Reading the edits to a nanobody against a Streptomyces transcriptional regulator

The target is a transcriptional regulator from Streptomyces, possibly a single domain of it: MDGPLFATASRNGGLGQSAARTWRQLESHGAAGATVEELCASVGYQPSTILKHLKGLARFGMVEEREGRWRPTGKSQWEAASEHGLTEPA

The starting binder is this nanobody, numbered sequentially rather than by an antibody scheme: QVQLVESGGGLVQAEGSLRLSCLVSGDVFSDALVGWYRQAPGKQREFVARILDEDSISYADSVRGRFTISKDNSKKTLYLQMGSLQPEDTAVYYCRLFSNRDYWGQGTQVTVSS

Predicted complex (target, then binder):
Amino acid sequence: MDGPLFATASRNGGLGQSAARTWRQLESHGAAGATVEELCASVGYQPSTILKHLKGLARFGMVEEREGRWRPTGKSQWEAASEHGLTEPA
Amino acid sequence: QVQLVESGGGLVQAEGSLRLSCLVSGDVFSDALVGWYRQAPGKQREFVARILDEDSISYADSVRGRFTISKDNSKKTLYLQMGSLQPEDTAVYYCRLFSNRDYWGQGTQVTVSS
Repeated sequence: MDGPLFATASRNGGLGQSAARTWRQLESHGAAGATVEELCASVGYQPSTILKHLKGLARFGMVEEREGRWRPTGKSQWEAASEHGLTEPA
Repeated sequence: QVQLVESGGGLVQAEGSLRLSCLVSGDVFSDALVGWYRQAPGKQREFVARILDEDSISYADSVRGRFTISKDNSKKTLYLQMGSLQPEDTAVYYCRLFSNRDYWGQGTQVTVSS
């Protein structure tokens, strides 16, 4: 499983587990990134679900969009989780 | 079966306006990602604009601020309002619908004279 960003449900400020699949596929496209259509094809979710995941990732600063193409920013999921208070003490 | 029929293209003077329409047959329109692409002679087809809903709209940088994409789910129609048109906007404009399959219209010519 991915870190606390995806382990925390969206109603509790995280992204939830389903977003992890979208994130892993976007990462695999590298710096070139992906369109919503490409992610739908590779992940298997509907466009509305993919966009919900991408907007959540953007809120955490992990992705950005330009001209319909989404790219990782380079921020780690641990950095994002820490900045938003999602890394809990053990 | 899904069919896309574009209309509204034509010849217009620079700085003019046109509104393109794309009528979609079938039951997939409301949940689909719909958009406009264009292809000028000798060039690759390029992205223009895309909409899922009012909170999910993207534009190419070259048209941002001049073009407005919208859709009317009740009429199953996608629109592109094109303003401040320039000769560089001359192209065949294609409607695209994406859901679990990829559908393209046949295109409508837009020609902007200087």

Every structure and every effect on binding described here is a computed prediction, not a measurement.

Trial 1. With the starting design as the parent, what does Y59S/R101N do?

Prediction: Binding is expected to stay about the same, and the parent is kept. Binder Tyr59, in CDR2, only grazes target Glu67, as does the serine that replaces it. At CDR3 position 101, neither arginine nor asparagine holds a steady contact with the target. Elsewhere, binder Arg50 loses its packing against target Glu37, with no evident net cost.

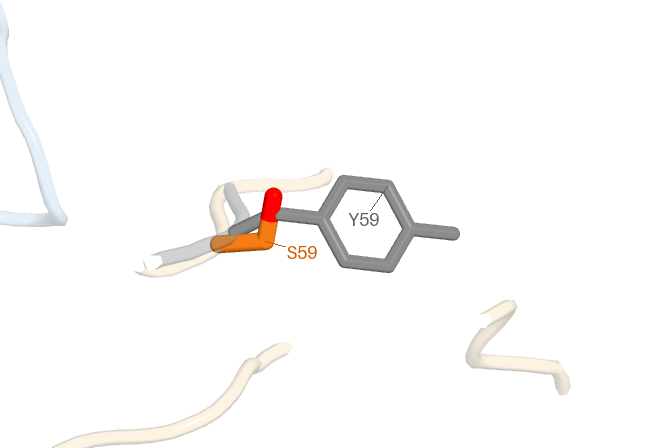
Y59S is shown with no target residue near enough to draw; in the close-ups, the old side chain is gray, the new one orange and target residues blue. These views use one predicted model apiece and draw its polar contacts as dashes; the description keeps to bonds found in a majority of the models.

Trial 2. How does the design respond to R96A/F98H in CDR3?

Prediction: The pair is predicted to weaken binding greatly and is dropped. In the parent, binder Arg96 lies against target Glu37 and forms a salt bridge with it, while binder Phe98 rests on target Glu37, Cys40 and Pro47. The variant cannot be placed on the target with confidence. Alanine removes the positive charge and histidine offers a smaller, more polar ring, so either edit could be responsible.

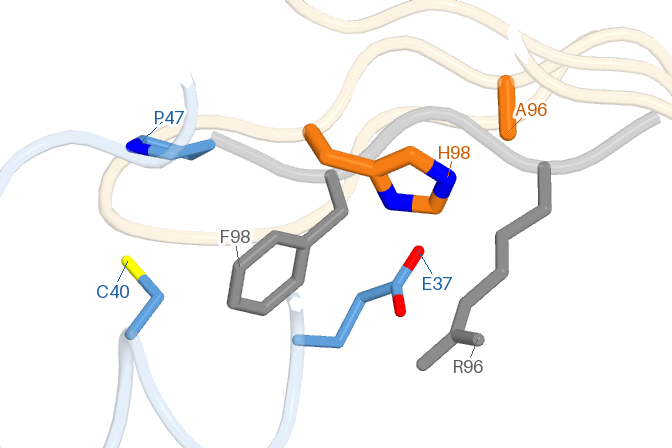
R96A/F98H is shown with target Glu37, Cys40 and Pro47.

Trial 3. What happens with R101N alone?

Prediction: The variant is about level with the parent by the score, so the parent stays. Neither Arg101 nor Asn101 of the binder engages the target steadily. This agrees with trial 1 and suggests that the positive charge here adds little to the interface.

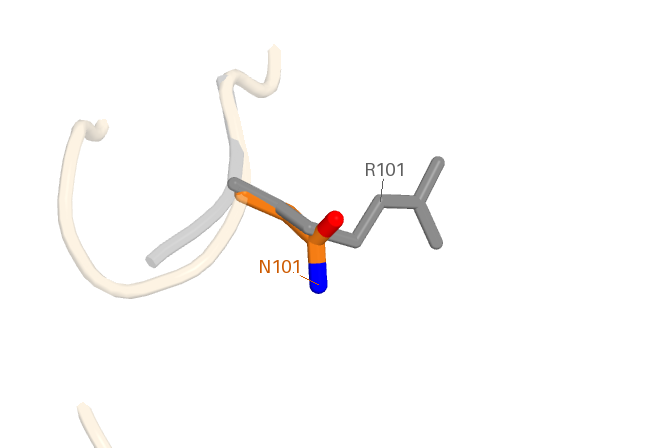
R101N is shown, with no target residue close enough to draw.

Trial 4. What is the effect of L33A in CDR1?

Prediction: By the score this variant is far inferior, and Leu33 is retained. The binder's leucine nestles against target Val36, Glu37 and Pro47, and with alanine no reliable binding arrangement emerges. A methyl group probably cannot fill the space that the branched side chain occupies, leaving nonpolar target surface uncovered.

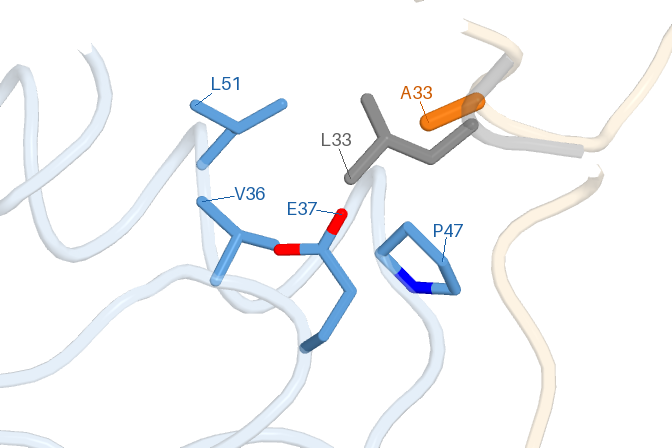
L33A is laid onto the parent's pose, with target Val36, Glu37, Pro47 and Leu51.

Trial 5. What follows from R50M/L52F in CDR2?

Prediction: These edits are predicted to strengthen binding, and the variant becomes the parent. Binder Arg50 lies against target Glu37, forms a salt bridge with it and hydrogen-bonds to the backbone of target Gly68, whereas Met50 only brushes those two residues. Binder Phe52 covers the same target residues as Leu52, namely Pro47, Ser48 and Leu51. Elsewhere, binder Ser58 gains a hydrogen bond to the target's Gly68 backbone, and binder Leu33 loses its packing with target Pro47.

The larger ring may cover its mostly nonpolar patch more fully, and Ser58 may make up for the arginine's lost hydrogen bond. Neither edit can be credited alone, but the pair shows that a design can give up a salt bridge and still improve.

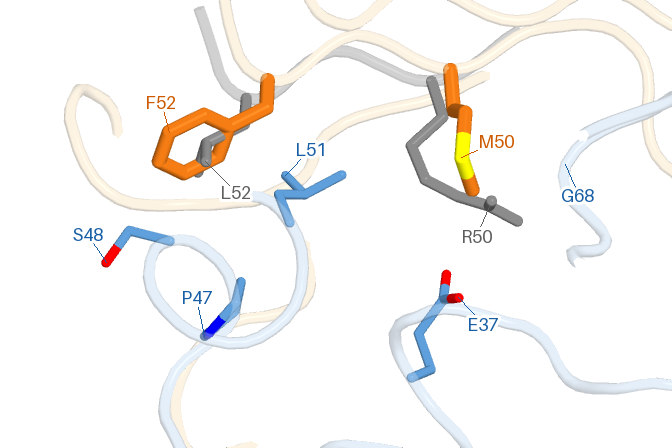
R50M/L52F is shown with target Glu37, Pro47, Ser48, Leu51 and Gly68.

Trial 6. How does M50H compare with the parent, which carries R50M/L52F?

Prediction: Histidine is superior by the score, so the parent now has His50 alongside Phe52. Like methionine, the binder's histidine makes only glancing contact with target Glu37 and Gly68. A compact polar ring may suit the neighborhood of a carboxylate and a loop backbone, but the contacts do not explain the gain.

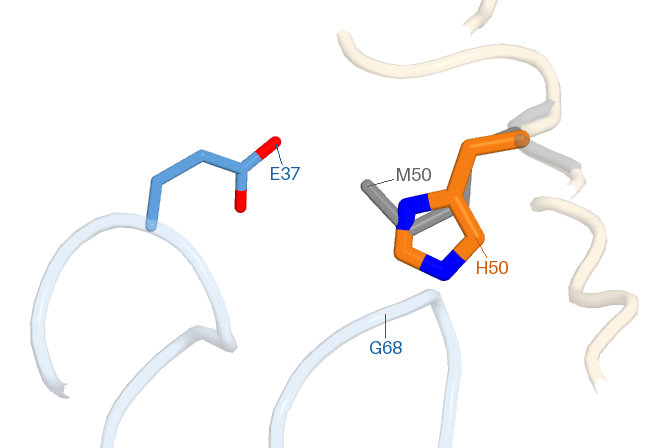
M50H is shown with target Glu37 and Gly68.

Trial 7. What does D53E/Y59W do in CDR2?

Prediction: It is predicted to weaken binding and is not carried forward. In the parent, binder Asp53 forms a salt bridge with target Lys55. Glu53 has the same charge on a longer side chain but holds no steady contact, and binder Asp55 pairs with that lysine instead. Binder Trp59, like the tyrosine, only skims target Glu67, while binder Ser58 loses its hydrogen bond to the backbone of target Gly68. The replacement salt bridge apparently does not cover these losses, though the two edits' shares are unknown.

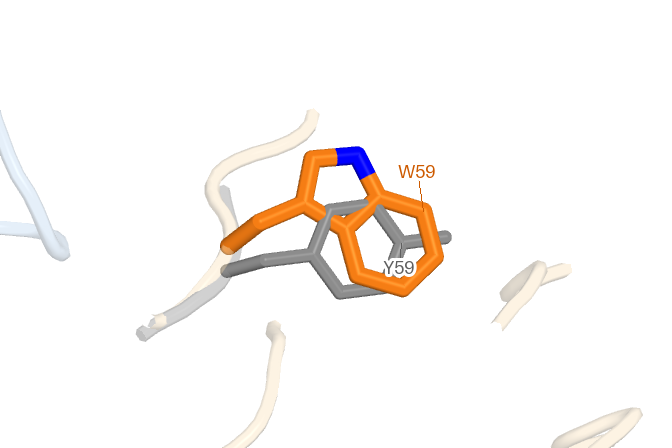
Y59W is shown, with no target residue near enough to draw.

Trial 8. What happens when D53Y/D55I replaces two CDR2 aspartates?

Prediction: Much weaker binding is predicted, and the parent stands. Binder Asp53 pairs with the charge of target Lys55, while binder Asp55 has only marginal contact with that lysine. The variant has no dependable placement from which to read new contacts. Trading both nearby carboxylates for bulky, uncharged groups plausibly leaves the lysine without a charged partner.

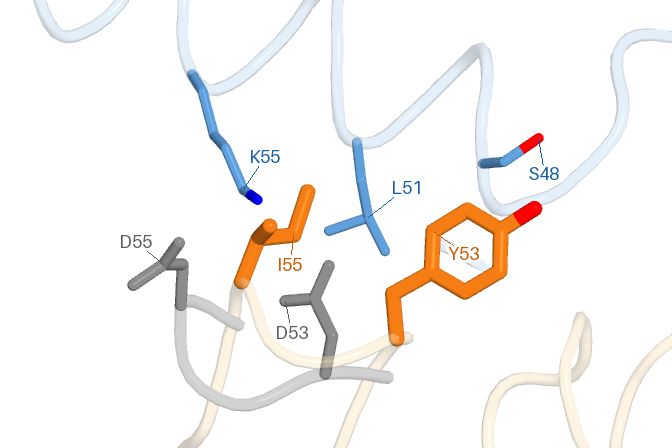
D53Y/D55I is laid onto the parent's pose, with target Ser48, Leu51 and Lys55.

Trial 9. How does S58W in CDR2 fare?

Prediction: It is far inferior by the score and is discarded. Binder Ser58 hydrogen-bonds to target Glu65, on a strand, and to the backbone of target Gly68, in the adjoining loop. With tryptophan, the modelled complex becomes uncertain. The likely reading is that a large indole can neither reproduce the serine's bonds nor fit so close to the target's backbone.

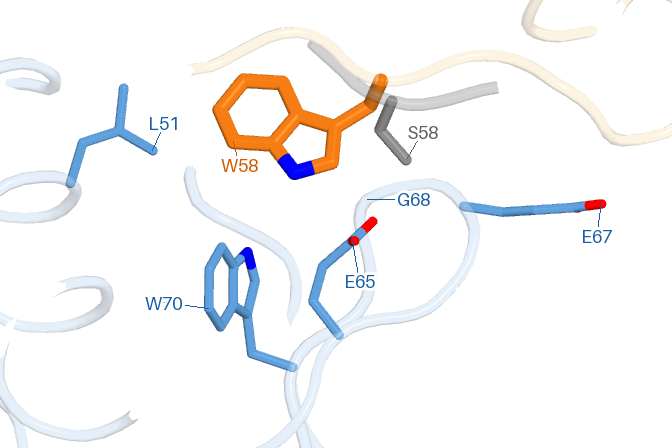
S58W is shown with target Leu51, Glu65, Glu67, Gly68 and Trp70.

Trial 10. What is the result of S56I, also in CDR2?

Prediction: This edit is predicted to weaken binding, so Ser56 stays. The binder's serine sits against target Leu51 and hydrogen-bonds to target Lys55. Isoleucine loses both interactions and leans on target Lys55 and Trp70 instead. Binder Leu33 also gains contact with target Leu51, and binder Asp55 gains a salt bridge to target Lys55. These additions do not yield a better design, which suggests that a small hydrogen-bonding residue suits this spot more than hydrophobic bulk does.

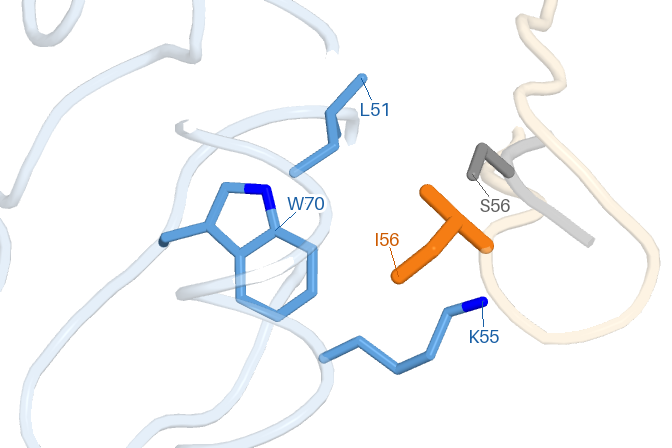
S56I is shown with target Leu51, Lys55 and Trp70.

Trial 11. What does L33Y/S99T, spanning CDR1 and CDR3, do to the design?

Prediction: The score places it far below the parent, and neither edit is kept. Binder Leu33 rests against target Val36 in this parent, and Tyr33 extends that contact to target Glu37 and Leu51. Binder Ser99 lightly touches target Gln46 and Pro47, while Thr99 grazes only the proline. The contacts alone do not explain so large a drop. Taken with L33A, the result may mean that position 33 needs a side chain of about leucine's size, but S99T could also contribute.

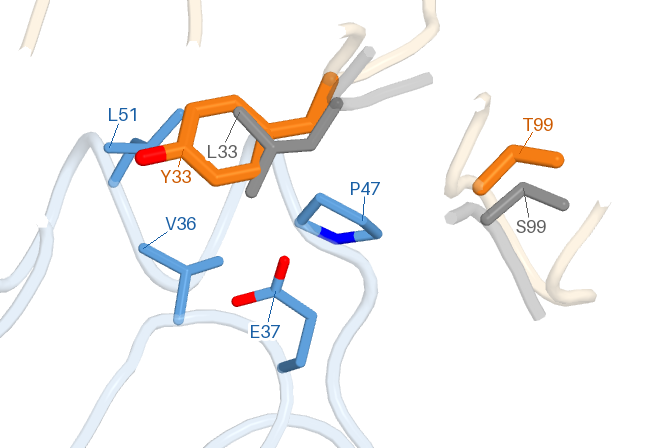
L33Y/S99T is shown with target Val36, Glu37, Pro47 and Leu51.

Trial 12. How does H50Y/R96I compare with the parent?

Prediction: Binding is predicted to weaken sharply, leaving the parent in place. Binder His50 has only slight contact with target Glu37 and Gly68, whereas binder Arg96 presses against that glutamate and forms a salt bridge with it. The variant settles into no trustworthy position. Isoleucine cannot pair with a carboxylate, an explanation that also fits the alanine of trial 2, although the larger ring at position 50 may add to the cost.

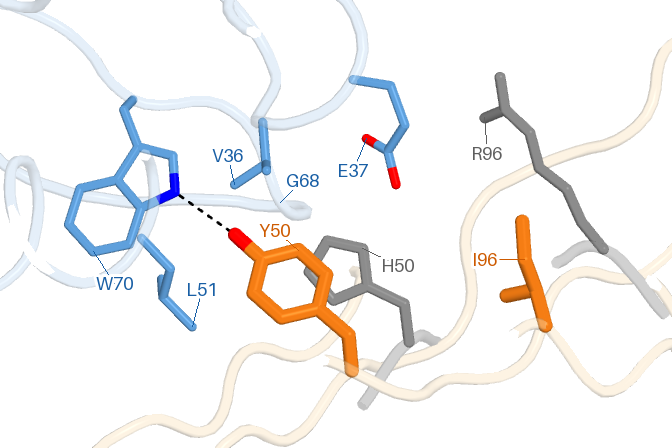
H50Y/R96I is shown with target Val36, Glu37, Leu51, Gly68 and Trp70.

Trial 13. What is the effect of S58K?

Prediction: Lysine is far inferior to serine by the score and is not adopted. A positive charge might seem to suit the nearby target Glu65 and Glu67, yet the variant cannot be positioned reliably. As with tryptophan, the side chain is probably too large for the place where binder Ser58 hydrogen-bonds to target Glu65 and the Gly68 backbone. Complementary charge is of little use if the geometry does not fit.

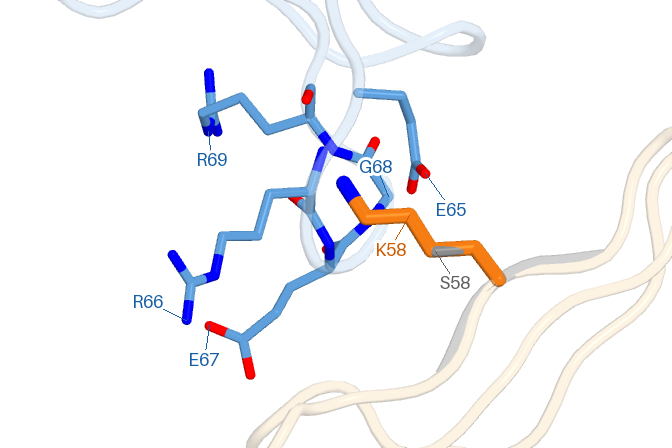
S58K is laid onto the parent's pose, with target Glu65, Arg66, Glu67, Gly68 and Arg69.

Trial 14. What follows from S58A/F98M?

Prediction: Together the edits are predicted to weaken binding severely, and the parent is unchanged. The variant's placement is too uncertain to give contacts. Alanine lacks the hydroxyl that binder Ser58 offers to target Glu65 and Gly68, and methionine puts a flexible chain where the ring of binder Phe98 meets target Glu37, Cys40 and Pro47. Small size may therefore not be enough at position 58, but the loss of the ring could equally account for the result.

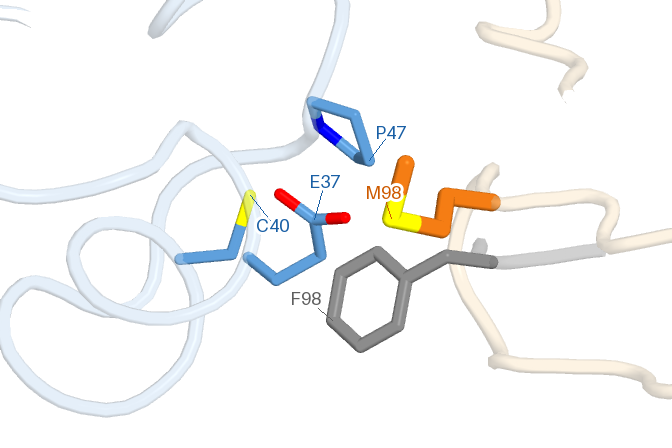
F98M is shown with target Glu37, Cys40 and Pro47.

Trial 15. How does the design respond to Y59R/R96S?

Prediction: It is greatly inferior by the score, and both edits are set aside. Binder Tyr59 is at the fringe of target Glu67, while binder Arg96 supplies packing and a salt bridge at target Glu37. No convincing complex is modelled for the variant, even though its net charge is unchanged. Since position 59 accepts serine in trial 1 and every variant lacking Arg96 fares badly, that loss is the likelier cause, though it is not isolated here.

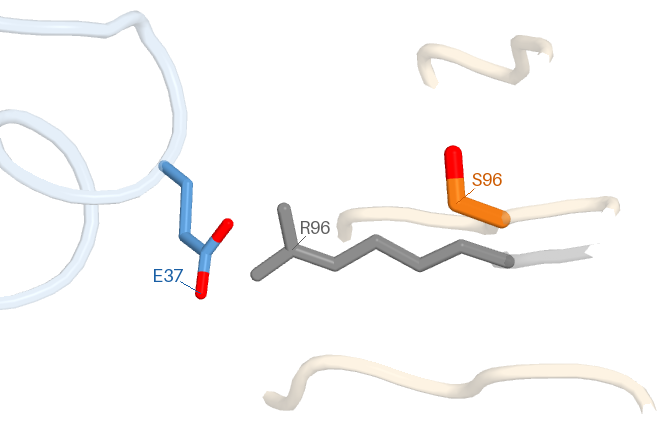
R96S is shown with target Glu37.

Trial 16. What happens with D55S in CDR2?

Prediction: Predicted binding is essentially unchanged, so the parent remains. Binder Asp55 only brushes target Lys55, whereas Ser55 hydrogen-bonds to it through both backbone and side chain. The new bonds may simply offset the lost charge attraction. This tolerance hints that the drop in trial 8 comes from losing Asp53 or adding bulk, more than from losing the charge of Asp55 alone.

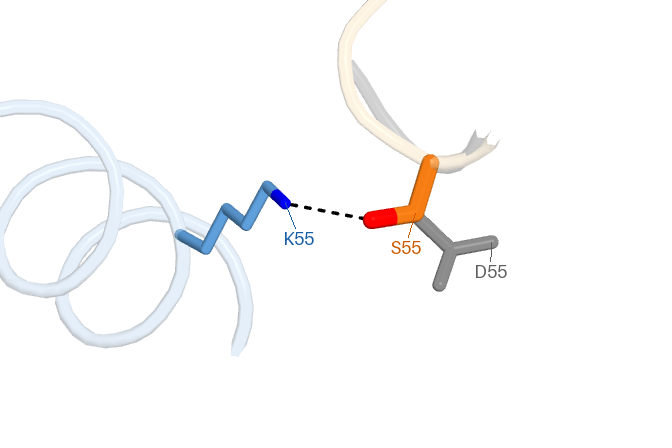
D55S is shown with target Lys55.

The best design overall is the one from trial 6, which differs from the start by R50H/L52F. It is far superior to the start by the score, and its interface is predicted with confidence.

Its sequence is: QVQLVESGGGLVQAEGSLRLSCLVSGDVFSDALVGWYRQAPGKQREFVAHIFDEDSISYADSVRGRFTISKDNSKKTLYLQMGSLQPEDTAVYYCRLFSNRDYWGQGTQVTVSS

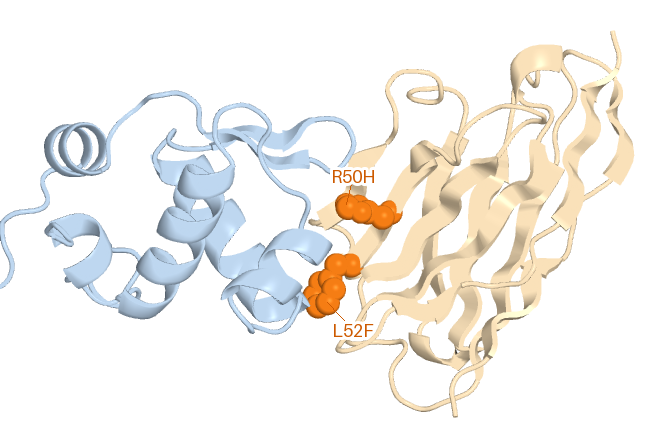
The whole final complex is shown with the target pale blue, the binder pale orange and the side chains changed by R50H/L52F as orange spheres.

Against the target's helices, the predictions favor well-fitted nonpolar side chains flanked by charge pairs. The binder does best with a medium-sized hydrophobic Leu33 on target Val36, an aromatic Phe98 over target Glu37, Cys40 and Pro47, and a positive Arg96 paired with target Glu37. The evidence for Arg96 and Phe98 comes from double edits. So does that for binder Phe52, on target Ser48 and Leu51, which is favored together with the replacement of Arg50; at that position, histidine is preferred to methionine.

Around target Lys55, the predictions favor a short acidic Asp53, also tested only in pairs, and a small polar Ser56 on the binder. At the target's strand and loop, they strongly favor binder Ser58, hydrogen-bonded to target Glu65 and the Gly68 backbone. The binder's framework takes part too, with Phe47 against target Glu67 and Gly68 and Asp61 in a salt bridge with target Arg66, though no trial edits either.

Binder positions 55, 59 and 101 tolerate small polar replacements without gain. The predictions argue against enlarging Ser58, making Ser56 bulky and hydrophobic, or shrinking Leu33, and probably against enlarging Leu33 or giving up Asp53, Arg96 or Phe98.